# Shaping a minibinder against a plant FBD domain-containing protein

Our target was an FBD domain-containing protein from the Brassicaceae, the mustard family, and the sequence may represent just one domain of it. The site lay near its N-terminus, where an exposed strand ran into a short helix bearing hydrophobic side chains.

Target sequence: MSNIKSLHLSPDSLEVFYFCCDSLPVLNKLLNLSIESDEEKGWQVMPRLLNNSPNLQTLVIKGLVHRVTDKCGDACACICEKERETLCCLSKCRVKVLEISGYGGSRGELKQMRHFLGKLECLEAVRVCVEEDSNYLRANLMTLPRVSSKCDIRFI

The starting binder, 65 residues long: MIEVYTFNFNRKFDFDDDRSYIQSIIDDFLGDDDDDDDDDDDDELFIDFDRKKGYIDIIRIRRRR

The predicted pose of the binder on its target:
């Protein structure tokens, strides 16, 4: 059983964990997961990471833009609905804090945020770090529906 | 205490040929079963693969409480 309470993964690490690891250990003590995204790298490992982290409290995503694949389960707002139905990770995820950096406000990024806010039932805080702040960008996020009634969205 | 581990292949990783070696490295840092000796560690792990250059940098930060 792992003693790791915080894990930080680079974009290549996400793909290596998916393609090179037959299984991941259960990270019972993991409280903080941070991933860094790259537009050429996929999120295929995300369902396995989240499902193997039952006590996760904080999820940090450095960049929402990633390569769309058909293996992300319900972790991303990708087109493959059939994979989302068979590999649930967000609907079981009890994360309380979601932090997003590098938010640019594109339609794809907004779609992904809508997906997170609609699936993460235990959210208490969402923190968004934007590079160029605008009232339009803030309004688009603040109007998204939230499955968690106590979810508070802040810009940092 | 900060521990830095570097594994350098000096070539692009091949997901098929290098699978077992890469998995053994990941298992060493994530899958260690030592739950009978030290339960007050607050380990933080940074894993940085560079597939093209073929290196793995792992930083482990251990905090005692």
């Amino acid at each position: 059983m792992s003693n790791i309470k915080s894990l930080h993964l680079s974009p290549d690490s996400l793909e290596v964990f998916y393609f090179c690891c037959d299984s991941l250990p259960v990270l019972n003590k993991l409280l903080n997961l941070s991933i860094e995204s790259d537009e050429e790298k996929g999120w295929q490992v995300m369902p396995r990471l989240l499902n193997n982290s039952p006590n996760l409290q904080t999820l940090v995503i450095k960049g929402l833009v990633h390569r769309v694949t058909d293996k992300c389960g319900d972790a991303c707002a990708c087109i493959c609905e059939k994979e989302r139905e068979t590999l649930c990770c967000l609907s079981k995820c009890r994360v309380k804090v979601l932090e997003i950096s590098g938010y640019g406000g594109s339609r794809g990024e907004l779609k992904q945020m809508r997906h997170f806010l609609g699936k993460l039932e235990c959210l208490e805080a969402v923190r968004v770090c934007v590079e160029e702040d605008s009232n339009y960008l803030r309004a688009n996020l603040m109007t998204l529906p939230r499955v968690s009634s106590k979810c508070d969205i802040r810009f940092i | 205490m900060i521990e830095v581990y570097t594994f350098n292949f000096n070539r692009k990783f091949d997901f098929d040929d290098d699978r077992s070696y890469i998995q053994s490295i990941i298992d060493d840092f994530l899958g260690d079963d030592d739950d009978d000796d030290d339960d007050d560690d607050d380990d933080e792990l940074f894993i940085d693969f560079d597939r093209k250059k073929g290196y793995i940098d792992i930083i482990r930060i251990r905090r005692r409480r």

Every structure and binding effect here was computed, and none has been checked by experiment.

At the start, the binder's second strand paired with the target's backbone between Lys5 and Ser10. Alongside it, binder Phe15, Phe49 and the first helix covered target Val16, Phe17, Phe19, Cys20 and Cys21. A script chose the changes, and each variant was compared with its parent, the best design up to that point.

## D43E + D50L

With D43E + D50L, predicted binding was greatly reduced. Binder Asp43 had paired with the backbone of target Lys5 and Ser6 and rested against Ile4, while binder Asp50 sat near the like charge of target Asp12. You might expect removing that repulsion to help, but the variant could not be placed reliably on the target, which left the cause unclear.

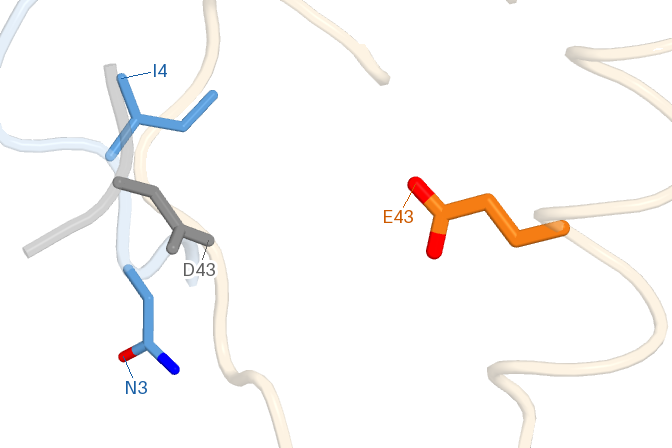
D43E laid onto the parent's pose near target Asn3 and Ile4, with the old side chain gray, the new one orange and target residues blue. Here and below, any dashes link polar atoms that lie close in one sampled model; some don't hold up in repeat predictions, and the text doesn't count them.

## F46W + D48Y

F46W + D48Y was predicted to be roughly neutral, so the parent stayed. Tryptophan lay against target His8, as phenylalanine had. Binder Tyr48 gave up the aspartate's hydrogen bond to target Ser10 and only grazed the surface, and binder Asp42 stopped packing against target Lys5. Bigger rings brought no evident gain.

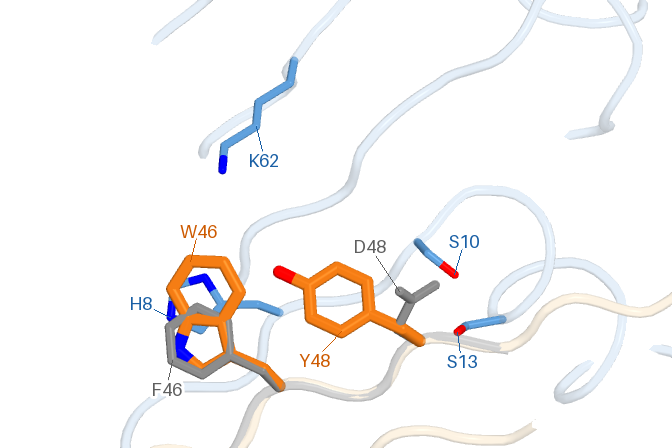
F46W + D48Y beside target His8, Ser10, Ser13 and Lys62.

## F15L + D50S

The F15L + D50S variant was a far poorer predicted binder. In the parent, the Phe15 ring covered target Val16, Phe19 and Cys20, and binder Asp50 neighbored target Asp12. No trustworthy complex emerged for the variant, so we could not separate the loss of the ring from the loss of the aspartate.

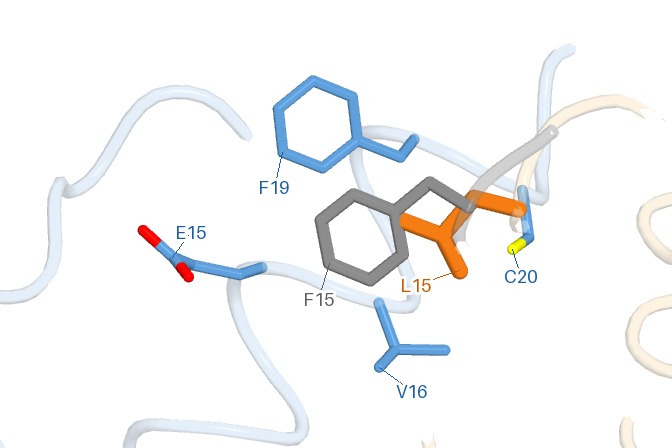
F15L near target Glu15, Val16, Phe19 and Cys20.

## D32L + D43S

After D32L + D43S, predicted binding was essentially unchanged, and neither change was kept. Binder Leu32 settled against target Met1, which the aspartate had only brushed. Binder Ser43 preserved the backbone pairing but lost contact with target Ile4. A small gain may have offset a small loss.

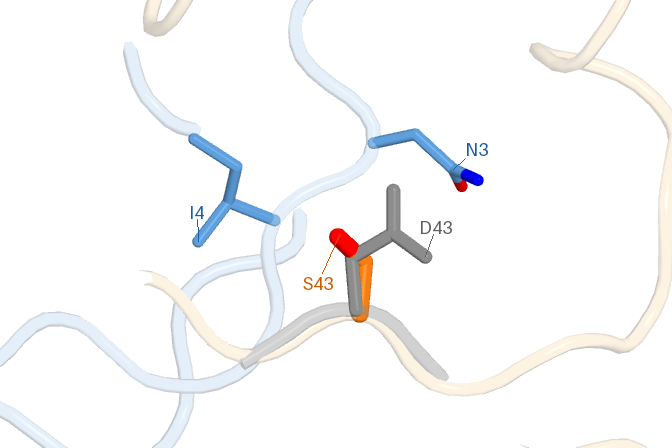
D43S next to target Asn3 and Ile4.

## G31L + D43I

Predicted affinity rose with G31L + D43I, and this variant became the parent. Binder Gly31 had made no lasting contact, whereas leucine reached target Pro25. Binder Ile43 kept the strand pairing and packed against target Asn3 as well as Ile4. Both changes added nonpolar surface, and isoleucine's branched side chain suits a strand, so either or both could have been responsible.

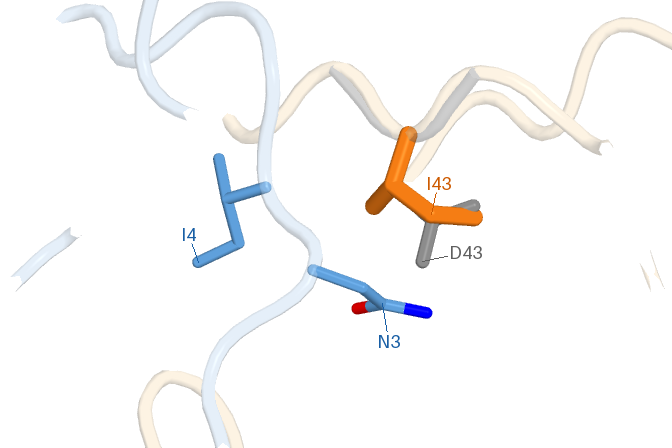
D43I alongside target Asn3 and Ile4.

## S20E + D42E

S20E + D42E left predicted affinity about level and was not carried forward. Binder position 20 had no stable contact as serine or as glutamate. Binder Glu42 still leaned on target Lys5 but lacked the aspartate's salt bridge, suggesting that this charge pair contributed little.

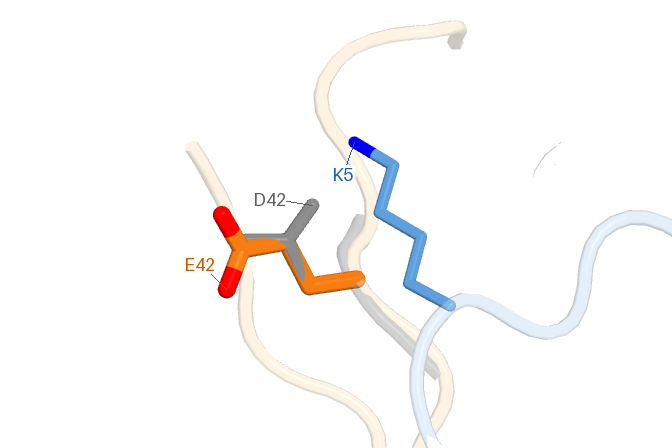
D42E beside target Lys5.

## F15L + R51L

The pair F15L + R51L was predicted to be about neutral, and the parent was retained. Binder Leu15 held on to target Phe19 and Cys20 but let go of Val16. Binder Leu51 kept the backbone hydrogen bond to target Asp12 and added packing against Asp12 and Val16, perhaps compensating. This cast suspicion on D50S in the earlier F15L variant, although the parents differed.

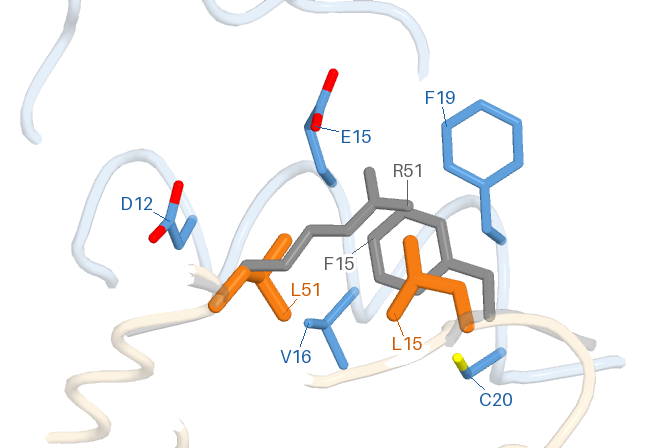
F15L + R51L among target Asp12, Glu15, Val16, Phe19 and Cys20.

## F46T + D50K

With F46T + D50K, the design was expected to be a much weaker binder. Binder Thr46 still met target His8, but binder Lys50 hardly reached target Asp12, despite their opposite charges. Binder Arg51 gained packing against target Asp12 and a salt bridge to Glu15, yet binder Asp48 and Phe49 lost their hydrogen bonds to target Ser10. Either change may have loosened this end of the strand.

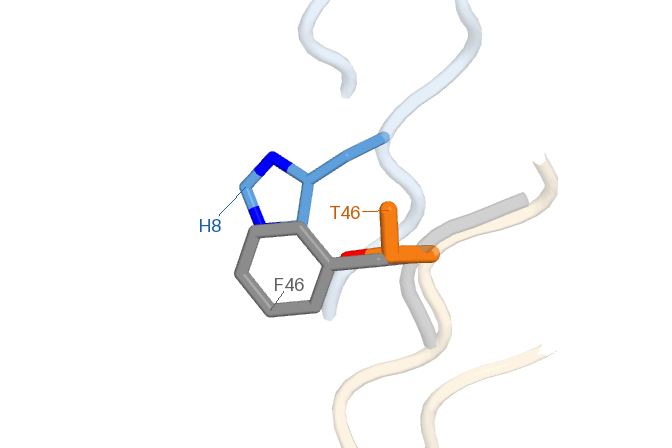
F46T next to target His8.

## L31E + D32E

Predicted binding barely moved with L31E + D32E, and the variant was set aside. In the parent, Leu31 lay on target Pro25, and binder Asp32 now hydrogen-bonded to target Asn3. The glutamates only skimmed the target. That this cost so little suggested neither contact was essential.

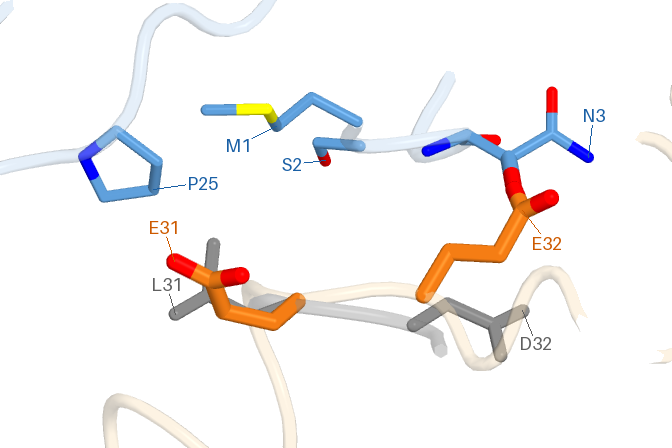
L31E + D32E near target Met1, Ser2, Asn3 and Pro25.

## R19D + L45V

R19D + L45V was predicted to be deleterious. Binder Arg19 had formed a salt bridge with target Asp22 and a hydrogen bond to the backbone of target Phe19. Aspartate lost both and brought negative charge toward an acidic neighbor. Binder Val45 kept the leucine's contacts, including target Ile4 and Leu7, and binder Asp39 gained a salt bridge to target Lys29. The charge reversal seemed the likelier cause, though it was not tested alone.

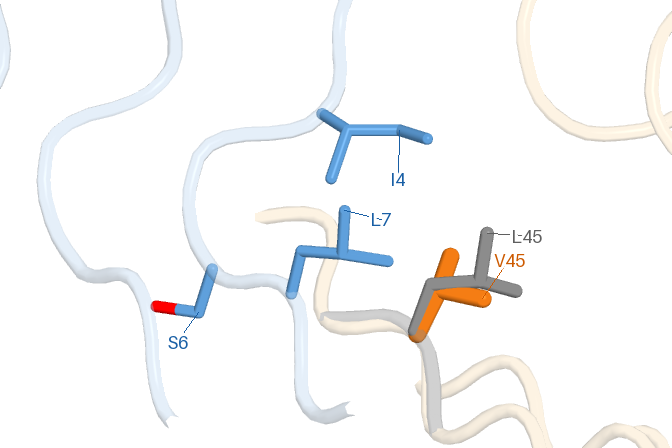
L45V beside target Ile4, Ser6 and Leu7.

## E44L + F49Q

Predicted affinity fell sharply with E44L + F49Q. Binder Glu44 had hydrogen-bonded to target His8, and binder Phe49 had nestled against target Asp12, Ser13 and Val16. A leucine side chain cannot make that bond, and glutamine is a polar substitute for a hydrophobic ring. Either could have mattered, but the modeling gave no dependable arrangement to inspect.

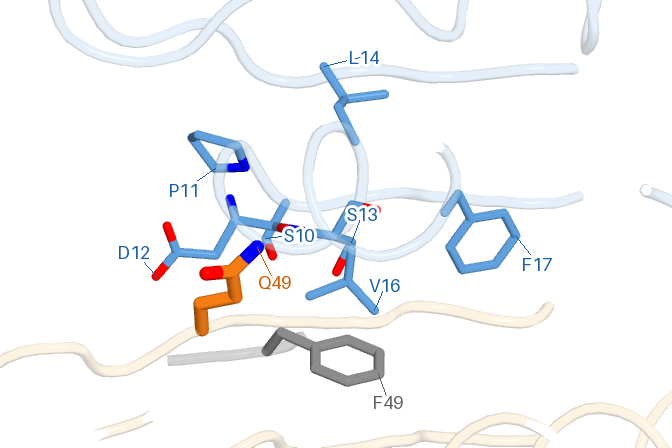
F49Q laid onto the parent's pose, with target residues including Ser10, Asp12, Ser13, Val16 and Phe17.

## F15V + F49M

For F15V + F49M, predicted binding was nearly unchanged, so the parent stood. Binder Val15 retained only target Phe19, while binder Met49 preserved the ring's contacts and added target Phe17, which binder Leu30 released. Binder Phe13 and Arg51 moved onto target Val16, and that arginine also paired with target Glu15. Neighbors apparently could fill in for a smaller side chain.

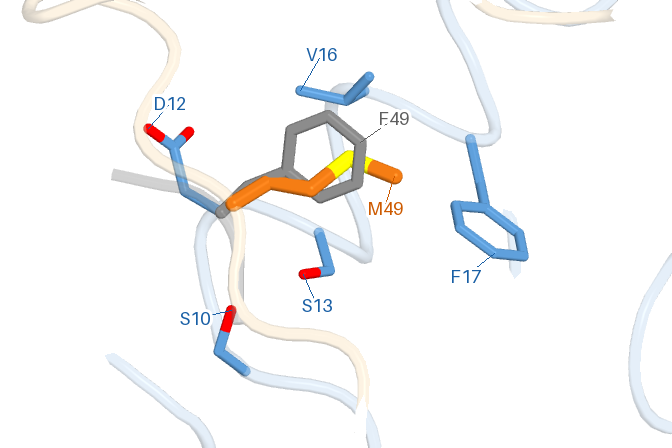
F49M among target Ser10, Asp12, Ser13, Val16 and Phe17.

## D48L + F49Y

D48L + F49Y gave a poorer predicted binder. Binder Leu48 lost the hydrogen bond to target Ser10, while binder Tyr49 kept the phenylalanine's contacts. Remember that D48Y had lost the same bond at no clear cost, so the contacts alone did not explain this result. The added hydroxyl at position 49 may have fitted poorly.

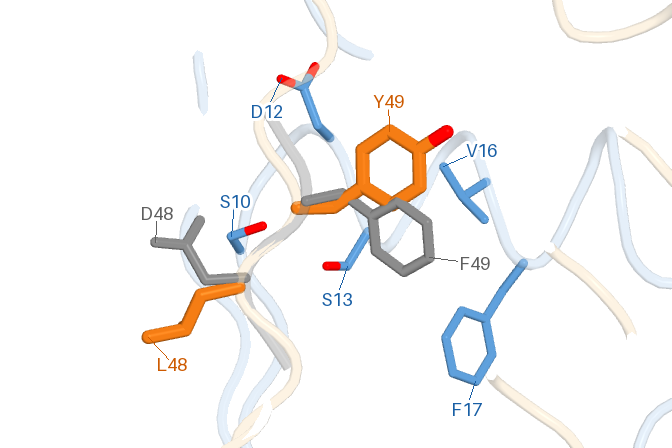
D48L + F49Y near target Ser10, Asp12, Ser13, Val16 and Phe17.

## L31V + D32E

Predicted affinity held roughly steady with L31V + D32E, and the parent remained. Binder Val31 still reached target Pro25. Binder Glu32 again gave up the hydrogen bond to target Asn3 for a glancing touch on Met1, another sign that this bond was dispensable.

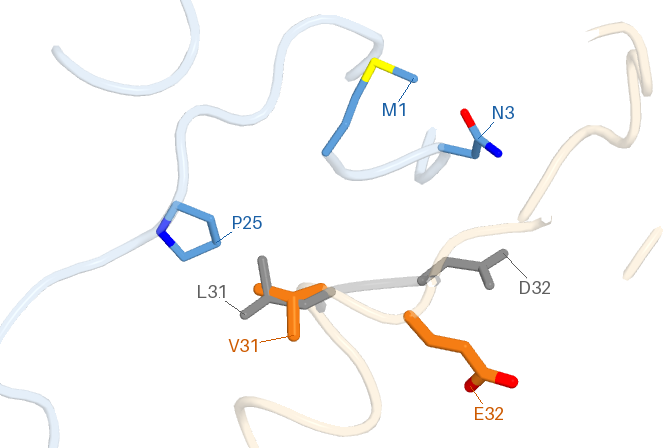
L31V + D32E beside target Met1, Asn3 and Pro25.

## R19Y + Q23M

With R19Y + Q23M, predicted binding was reduced. Binder Tyr19 stayed against target Cys20 and hydrogen-bonded to its backbone, but lost the arginine's links to target Phe19 and Asp22. Binder Met23 touched target Cys20 in addition to Cys21. Both variants lacking Arg19 thus fared worse, pointing to a role for its charge and reach, though each carried a second change.

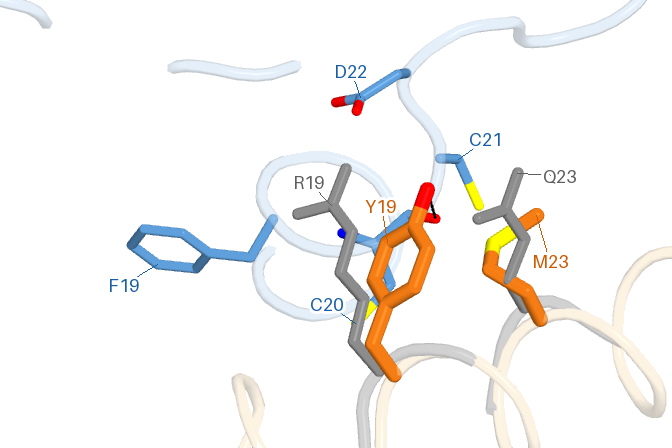
R19Y + Q23M facing target Phe19, Cys20, Cys21 and Asp22.

## D27F + D37V

The D27F + D37V variant was expected to be a stronger binder, and both changes were kept. Neither aspartate had held a consistent contact. Now Phe27, on the binder's helix, lay against target Cys21 and Pro25, and binder Val37 met target Asn3.

Nearby contacts shifted too. Binder Asp39 and Asp41 gained backbone hydrogen bonds to target Lys5, and Asp39 formed a salt bridge with target Lys29, while binder Asp42 let go of that Lys5. Covering a nonpolar patch plausibly helped, but so might the rearranged loop, and neither change was isolated.

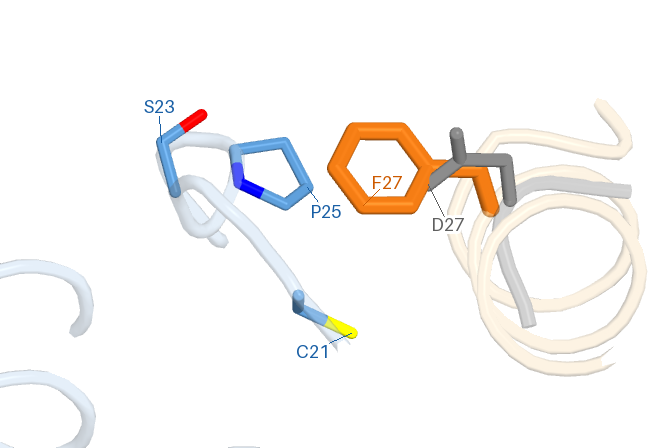
D27F near target Cys21, Ser23 and Pro25.

## D27F + G31L + D37V + D43I

The best design overall carried D27F + G31L + D37V + D43I. Its predicted binding was greatly improved over the start, and its interface was modeled with confidence.

Final sequence: MIEVYTFNFNRKFDFDDDRSYIQSIIFDFLLDDDDDVDDDDDIELFIDFDRKKGYIDIIRIRRRR

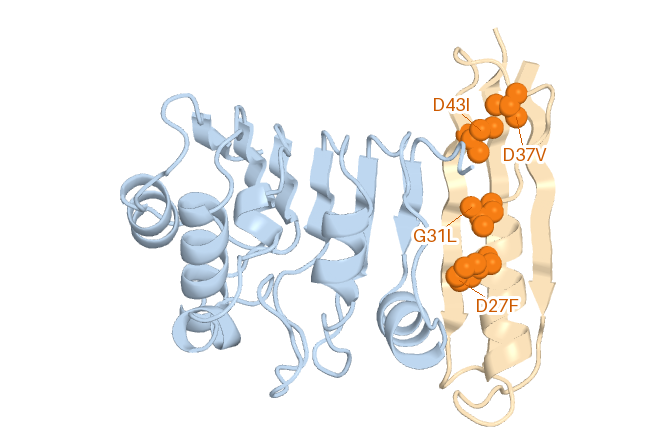
The whole final complex, with the target pale blue, the binder pale orange and the side chains of D27F + G31L + D37V + D43I as orange spheres.

So what did this target want from a binder? The predictions favored a strand, binder positions 43 to 49, hydrogen-bonded along target Lys5 to Ser13. Its hydrophobic Ile43, Leu45 and Ile47 covered target Ile4, Leu7, Leu9 and Phe17. Binder position 49 appeared to suit phenylalanine or methionine, and position 15 accepted smaller hydrophobic residues when neighbors covered target Val16.

On the binder's helix, the predictions favored arginine at position 19, facing target Asp22, with nonpolar side chains at 22 and 26 against the target's helical region. Both gains came with added hydrophobic contact, from binder positions 27 and 31 near target Pro25 and from 37 and 43 near target Asn3.

The changes to avoid were replacing binder Arg19, putting a polar group at position 49, and replacing binder Asp50, with caution also due at binder Glu44. These remain inferences from paired changes. Still, although Asp50 looked like a charge clash with target Asp12, every variant without it was a far poorer predicted binder.